# Shaping a minibinder for a rhodanese domain

A histidine, whose ring can both form hydrogen bonds and lie against other side chains, sits in a loop of our target, a rhodanese domain-containing protein from Campylobacterota. Facing it is a helical minibinder of 85 residues.

Target sequence: MKKIIFIMMIGVSLMAQFKTISTSDVEQIVKDGKIAIIDIRRADEFKQYGTIKGSHKLTFFDSKGAYDIQKWMAKFTKIVKTKDTPFVLVCAHANRTKAVGRFLNENGYTNVQELDGGINYGWIDKGKKTVK

Starting binder: VLLLYKIVKFLFKIIYKILTKFFDILIAKAPGEAKKELKEAKRFAEDFLFDLEDDFVWYFEKKYPKILAKEKKEYRRRRRERYQQ

Every structure and binding effect described here is a computed prediction, not a measurement. Each round applies script-chosen mutations to the working design, the best binder so far. Mutated residues always belong to the binder.

## Around target Asn95

Problem 1. Binder Asp51, on helix 2, hydrogen-bonds to target His93, touches Asn95 and forms a salt bridge with Arg96. Tryptophan in place of Asp51: good idea or bad idea for binding?

Solution. Bad idea; predicted binding drops, so Asp51 stays. The indole rests against target Phe61, Asn95 and Arg96, but that contact apparently cannot repay the lost salt bridge and hydrogen bond.

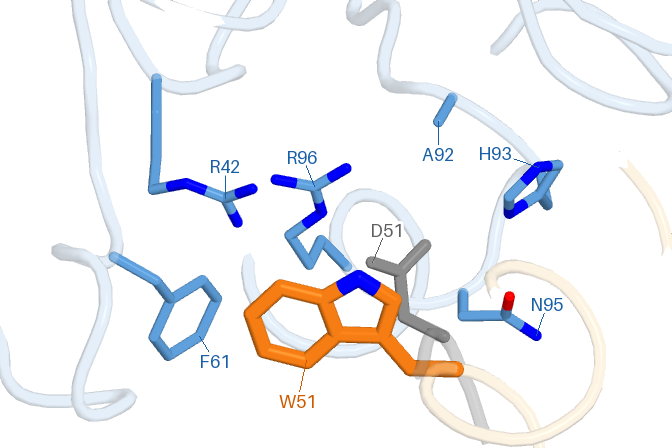
Tryptophan in place of Asp51 near target His93, Asn95 and Arg96, with the old side chain gray, the new one orange and target residues blue. In every panel, a dashed line is a polar contact in that particular model; some don't hold up in repeat predictions, and the text doesn't count them.

Problem 2. Binder Lys72 has no steady target partner, while Tyr83 hydrogen-bonds to target Asn95 and touches Lys98. Is complex formation favoured or disfavoured by histidine in place of Lys72 and tryptophan in place of Tyr83?

Solution. Disfavoured in the model, and neither is kept. Trp83 retains the tyrosine's partners, so its own contacts do not explain the decline, and either mutation could be responsible.

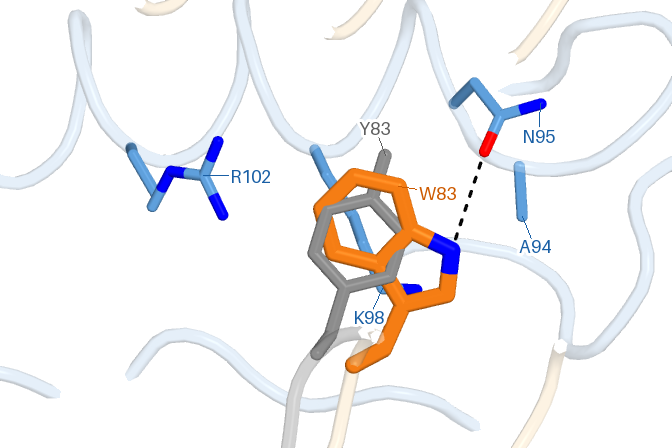
Tryptophan in place of Tyr83, beside target Asn95 and Lys98.

Problem 3. Binder Asp47 meets target Asn95 and Ala99, Asp54 meets target His93, Asn95 and Tyr121, and Arg79 meets target His93 and Tyr121. Does a variant with glutamine in place of Asp47, threonine in place of Asp54 and leucine in place of Arg79 outperform the working design?

Solution. No, it is predicted to underperform and is set aside. Gln47 and Leu79 lack the old hydrogen bonds to the target backbone at Ala99 and His93, and binder Arg82 releases target Asn95. Any of these losses may contribute.

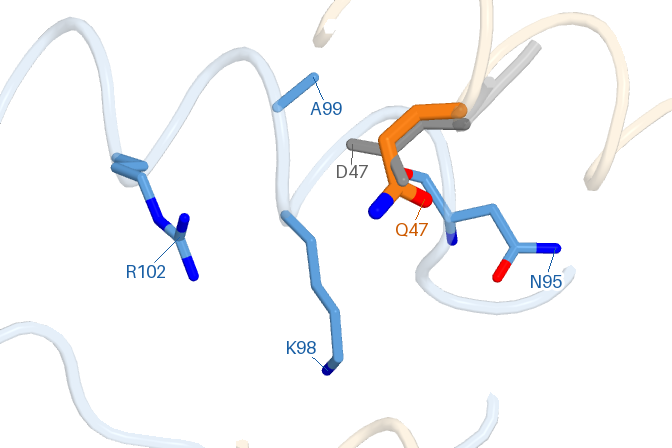
Glutamine in place of Asp47, beside target Asn95 and Ala99.

## The aromatic patches

Problem 4. Binder Phe44 nestles among target Phe60, Phe61, Tyr67, Ala99 and Phe103. Binder Asp54 bonds to target Asn95, while Trp58 lies against target Tyr49, Asn120, Tyr121 and Ile124 and bonds to Asp125. Isoleucine in place of Phe44, leucine in place of Asp54 and histidine in place of Trp58: good idea or bad?

Solution. Bad idea; predicted binding drops sharply, and the trio is discarded. No reliable bound arrangement emerges, so there are no new contacts to interpret.

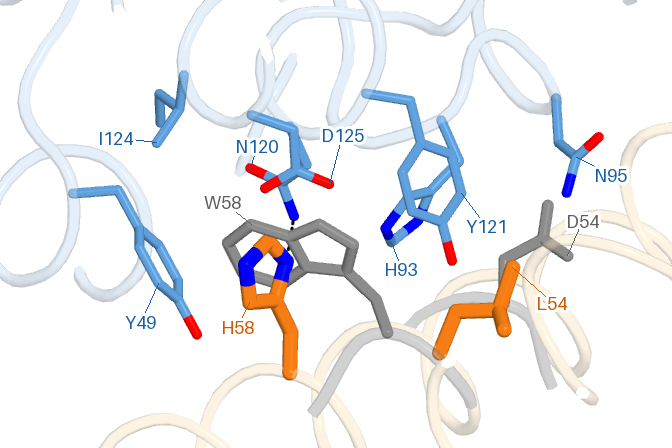
Histidine in place of Trp58 and leucine in place of Asp54, with target Tyr49, His93, Asn95 and Tyr121.

Problem 5. Binder Arg79, on helix 3, bonds to the backbone of target His93 and leans on Tyr121. Is complex formation favoured or disfavoured by tyrosine in place of Arg79?

Solution. Favoured, by prediction, and Tyr79 joins the working design. It keeps the arginine's contacts and adds packing against target His93 and Gly117. A rigid ring that can still hydrogen-bond probably fits these loops more snugly.

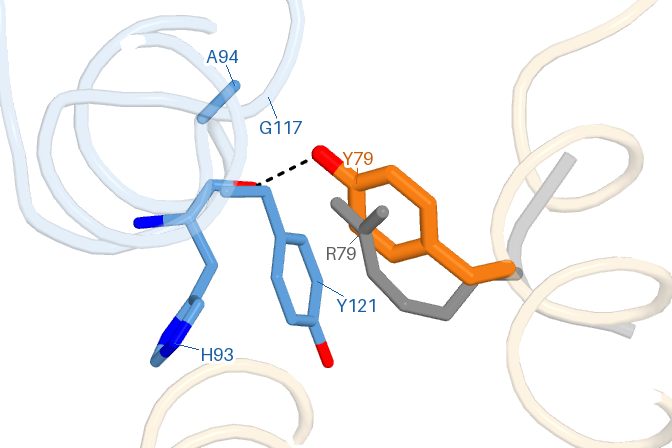
Tyrosine in place of Arg79, among target His93, Gly117 and Tyr121.

Problem 6. Binder Asp51 pairs with target Arg96, and Trp58 spans the target patch from Tyr49 to Asp125. Does a variant with tyrosine in place of Asp51 and leucine in place of Trp58 outperform the working design?

Solution. No, its computed binding is far weaker, and it is dropped. The model cannot place it with confidence. Removing a charge partner and a broad ring together is a plausible cause.

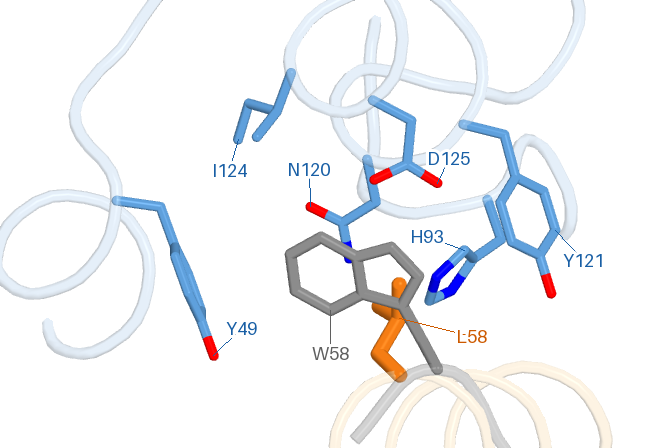
Leucine in place of Trp58, laid onto the earlier design's pose near target Tyr49, Tyr121 and Asp125.

Problem 7. Binder Ala41 grazes target Tyr67, and Phe44 occupies the target's phenylalanine-rich patch. Glutamine in place of Ala41 and methionine in place of Phe44: good idea or bad?

Solution. Good idea; predicted affinity rises, and both carry forward. Gln41 also just grazes target Tyr67, and Met44 keeps the phenylalanine's partners. Elsewhere, binder Asp51 and Tyr75 gain hydrogen bonds to target His93, as does binder Glu61 to target Tyr121. Flexible methionine may let the binder settle better, though neither mutation is tested alone.

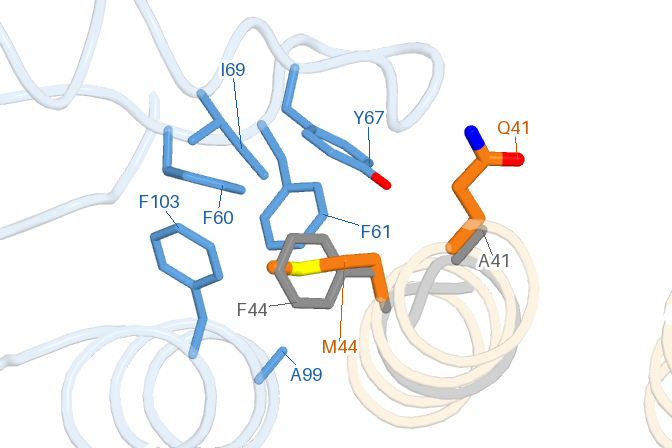
Methionine in place of Phe44 and glutamine in place of Ala41, with target Phe60, Phe61, Tyr67 and Phe103.

## Charged and polar contacts

Problem 8. Binder Asp47 bonds to the backbone of target Ala99, Asp51 to target His93 and Arg96, and Asp54 to target Asn95. Is complex formation favoured or disfavoured by glutamate in place of Asp47, alanine in place of Asp51 and tyrosine in place of Asp54?

Solution. Strongly disfavoured in the prediction, so the aspartates remain. The replacements all touch the target, but without the hydrogen bonds or salt bridge. Mere contact seems insufficient on this polar surface.

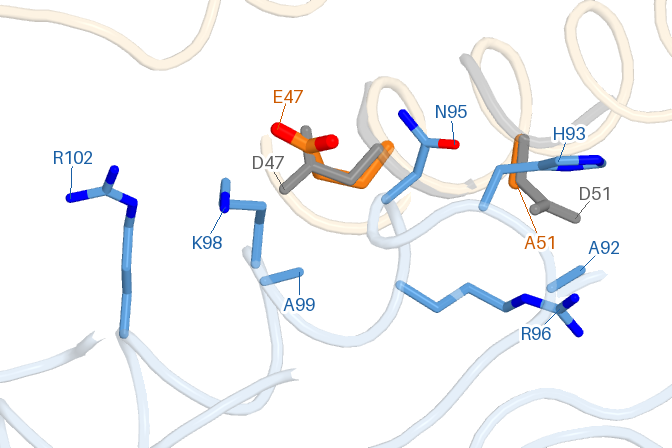
Glutamate in place of Asp47 and alanine in place of Asp51, near target Asn95, Arg96 and Ala99.

Problem 9. Binder Arg82 hydrogen-bonds to target Asn95. Does the variant with lysine in place of Arg82 outperform the working design?

Solution. No, it is predicted to underperform by a wide margin, and Arg82 stays. No dependable complex is found. Since the charge is unchanged, arginine's reach or forked hydrogen-bonding tip may be what matters.

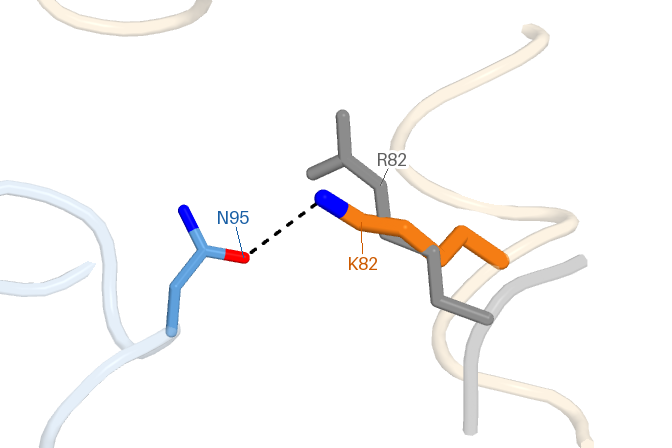
Lysine in place of Arg82, with target Asn95.

Problem 10. Binder Asp51 engages target His93 and Arg96, while Arg78 only brushes target Tyr121. Phenylalanine in place of Asp51 and lysine in place of Arg78: good idea or bad?

Solution. Bad idea; modelled binding falls steeply, and neither is adopted. The binder's placement becomes uncertain. Round 1 makes the lost aspartate the likelier cause, without clearing Lys78.

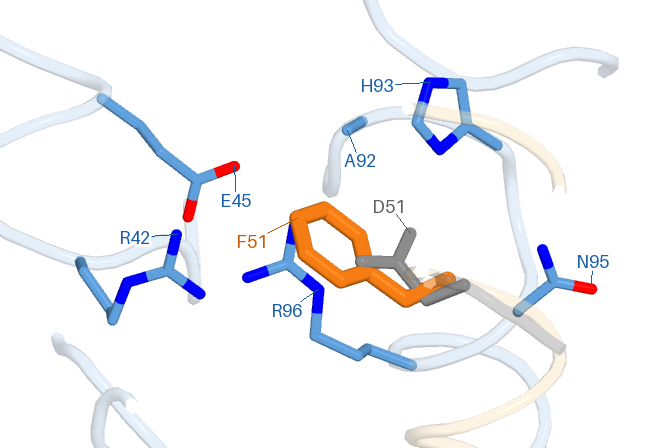
Phenylalanine in place of Asp51, overlaid on the earlier design's pose near target His93 and Arg96.

Problem 11. Binder Lys62 forms a salt bridge with target Asp125. Is complex formation favoured or disfavoured by glutamate in place of Lys62?

Solution. Heavily disfavoured, as computed, so the lysine is retained. There is no trustworthy structure to inspect, but reversing the charge probably turns attraction to target Asp125 into repulsion.

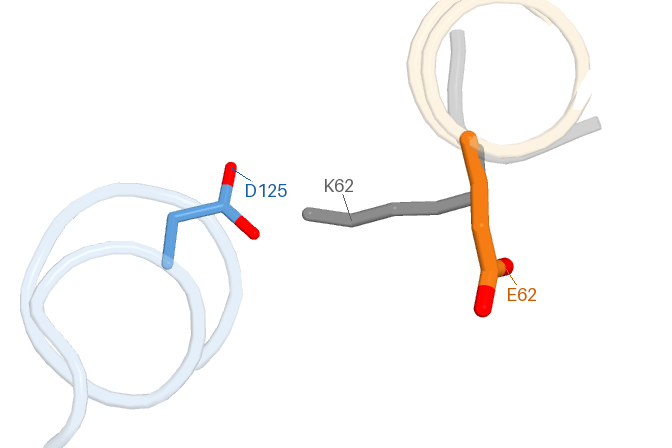
Glutamate in place of Lys62, laid onto the earlier design's pose beside target Asp125.

Problem 12. Binder Tyr83, in a loop, lies against target Asn95 and Lys98 and hydrogen-bonds to the former. Does the variant with leucine in place of Tyr83 outperform the working design?

Solution. No, it is expected to bind less well and is not kept. Leucine still touches target Lys98 but loses Asn95, and the hydrogen bonds gained in round 7 disappear. Bonding to target Asn95 probably helps, although Trp83 managed that in round 2, so shape may count too.

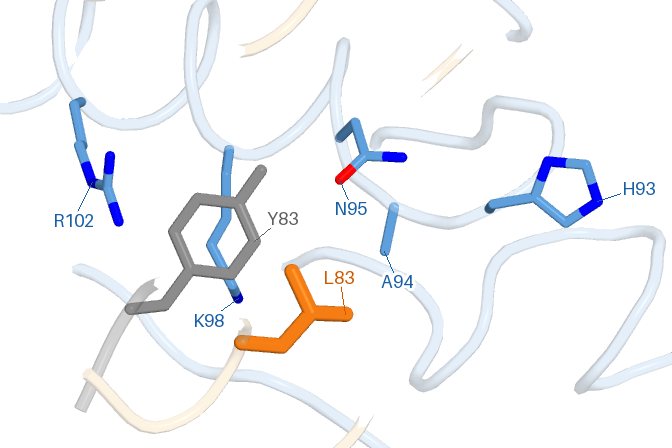
Leucine in place of Tyr83, near target Asn95 and Lys98.

Problem 13. Binder Phe48 covers target Phe61, Lys64 and Gly65, Asp51 engages target His93 and Arg96, and Tyr83 meets target Asn95 and Lys98. Glutamine in place of Phe48, valine in place of Asp51 and glutamate in place of Tyr83: good idea or bad?

Solution. Bad idea; predicted binding plunges, and the working design stands. The model settles on no convincing arrangement. Lost aromatic packing and the missing salt bridge could each be to blame.

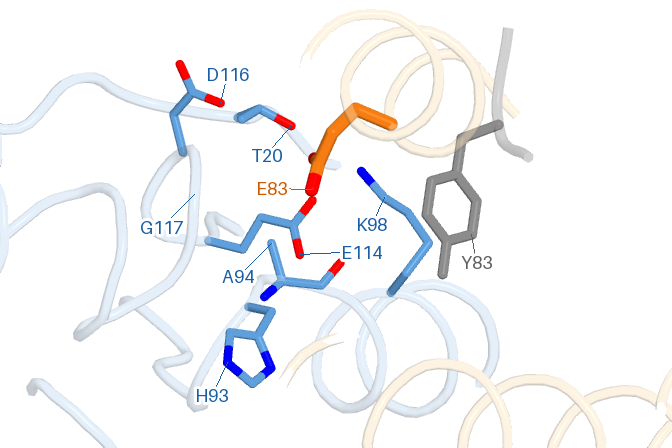
Glutamate in place of Tyr83, overlaid on the earlier design's pose near target Lys98, Glu114 and Asp116.

## Along binder helices 1 and 2

Problem 14. Binder Lys9 and Leu26, on helix 1, make no lasting target contact, while Asp47 bonds to the backbone of target Ala99. Is complex formation favoured or disfavoured by leucine in place of Lys9, lysine in place of Leu26 and glycine in place of Asp47?

Solution. Favoured in the model, and all three enter the working design. Gly47 only skims target Asn95 and Arg96, and some hydrogen bonds vanish, but binder Met44 now reaches target Val100 and binder Asp51 bonds to the backbone of target Asn95. Removing a side chain may let helix 2 sit closer, though the helix 1 mutations could also contribute.

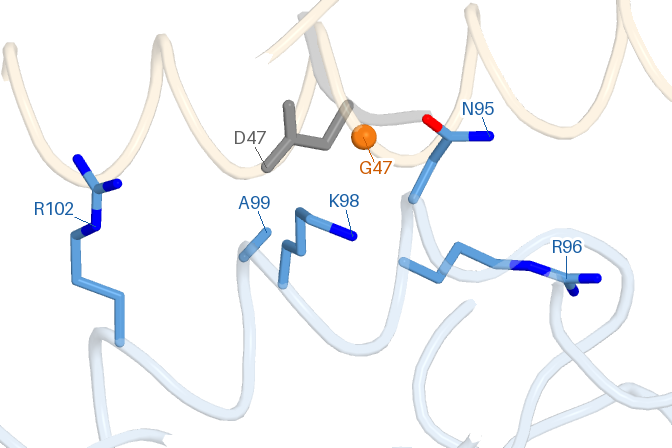
Glycine in place of Asp47, near target Asn95, Arg96 and Ala99.

Problem 15. Binder Asp51 now bonds to target His93, Asn95 and Arg96, Trp58 covers the target patch around Tyr121, and Arg82 bonds to target Asn95. Does a variant with tyrosine in place of Asp51, phenylalanine in place of Trp58 and glutamine in place of Arg82 outperform the working design?

Solution. No, it greatly underperforms in the prediction and is discarded. Tyr51 bonds to target Arg42 but has no salt bridge, Phe58 misses target Ile124 and Asp125, and Gln82 finds no steady partner. These losses probably add up.

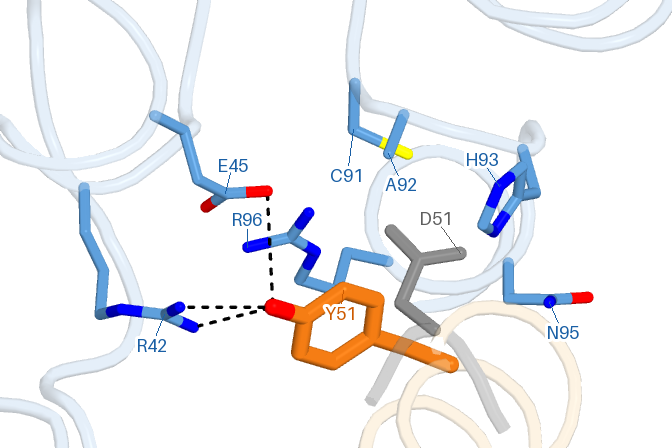
Tyrosine in place of Asp51, with target Arg42, His93, Asn95 and Arg96.

Problem 16. Binder Gly47 scarcely meets the target, and Asp54 contacts target His93 and Asn95. Binder Asp55 bonds to target His93 and Asn120 but lies near the like-charged Glu45. Threonine in place of Gly47, histidine in place of Asp54 and tyrosine in place of Asp55: good idea or bad?

Solution. Bad idea; computed binding drops a long way, and none is kept. Thr47 adds packing, His54 keeps the aspartate's partners and Tyr55 bonds to target Glu45. However, binder Met44 loses target Val100 and Phe103, and binder Glu40 also leaves Phe103, suggesting that added bulk levers helix 2 away from that patch.

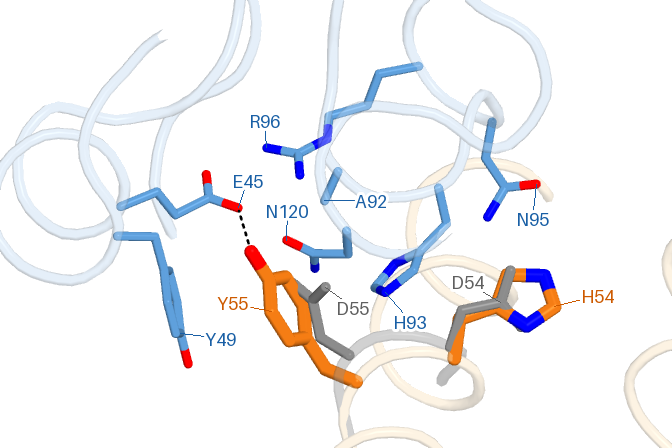
Tyrosine in place of Asp55 and histidine in place of Asp54, near target Glu45, Tyr49, His93 and Asn95.

Problem 17. Binder Leu2, Leu11 and Phe60 have no regular contact with the target. Is complex formation favoured or disfavoured by valine in place of Leu2, isoleucine in place of Leu11 and methionine in place of Phe60?

Solution. Neither; predicted binding is about the same, and the working design is unchanged. The new side chains also stay off the interface, where such conservative swaps presumably matter little.

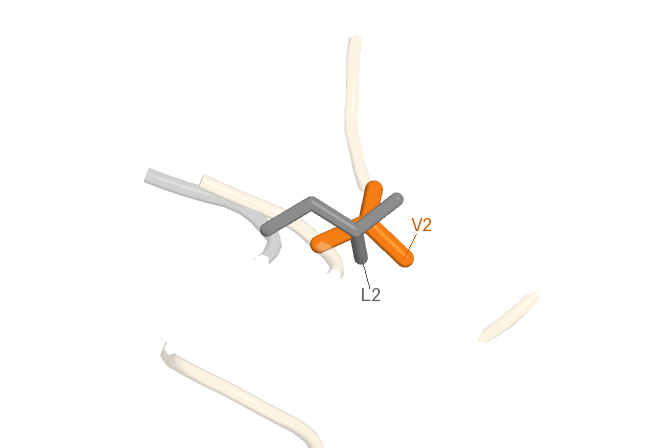
Valine in place of Leu2, with no target residue close enough to draw.

## The whole interface

The best design comes from round 14 and is predicted to bind far better than the start. It carries the new residues Leu9, Lys26, Gln41, Met44, Gly47 and Tyr79.

Final binder: VLLLYKIVLFLFKIIYKILTKFFDIKIAKAPGEAKKELKEQKRMAEGFLFDLEDDFVWYFEKKYPKILAKEKKEYRRRYRERYQQ

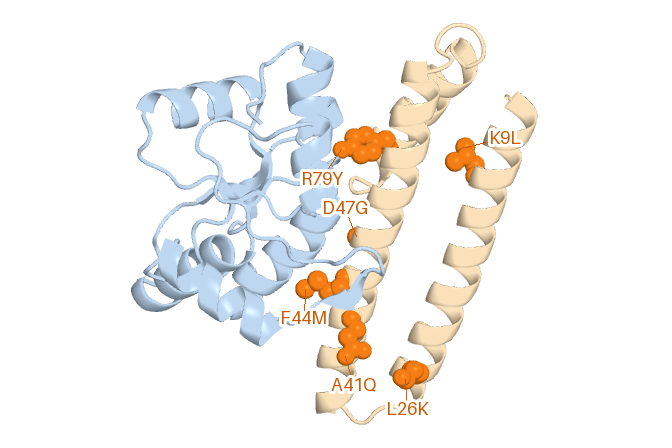
The final complex, with the target pale blue, the binder pale orange and side chains that differ from the start as orange spheres.

At the polar centre, the predictions favour small acidic side chains: binder Asp51 paired with target Arg96, and Asp54 and Asp55 against target His93. Binder Arg82 and Tyr83 add hydrogen bonds to target Asn95. Tyr79, the only gain traced to a single mutation, offers target His93 both a ring and a hydrogen bond.

On the flanks, they favour hydrophobic cover. Binder Met44 and Phe48 meet the patch around target Phe61, while binder Trp58 spans target Tyr49, Tyr121 and Ile124. Nearby, binder Lys62 and Arg76 supply positive charge for target Asp125. Methionine at binder position 44 and glycine at 47 look useful, but each arrives with other mutations.

The predictions argue against an uncharged replacement for binder Asp51, an acid at 62, lysine at 82 and leucine at 83. Less certainly, because the evidence comes from combined mutations, they also favour keeping Trp58 at full size and avoiding extra bulk at binder positions 47, 54 and 55.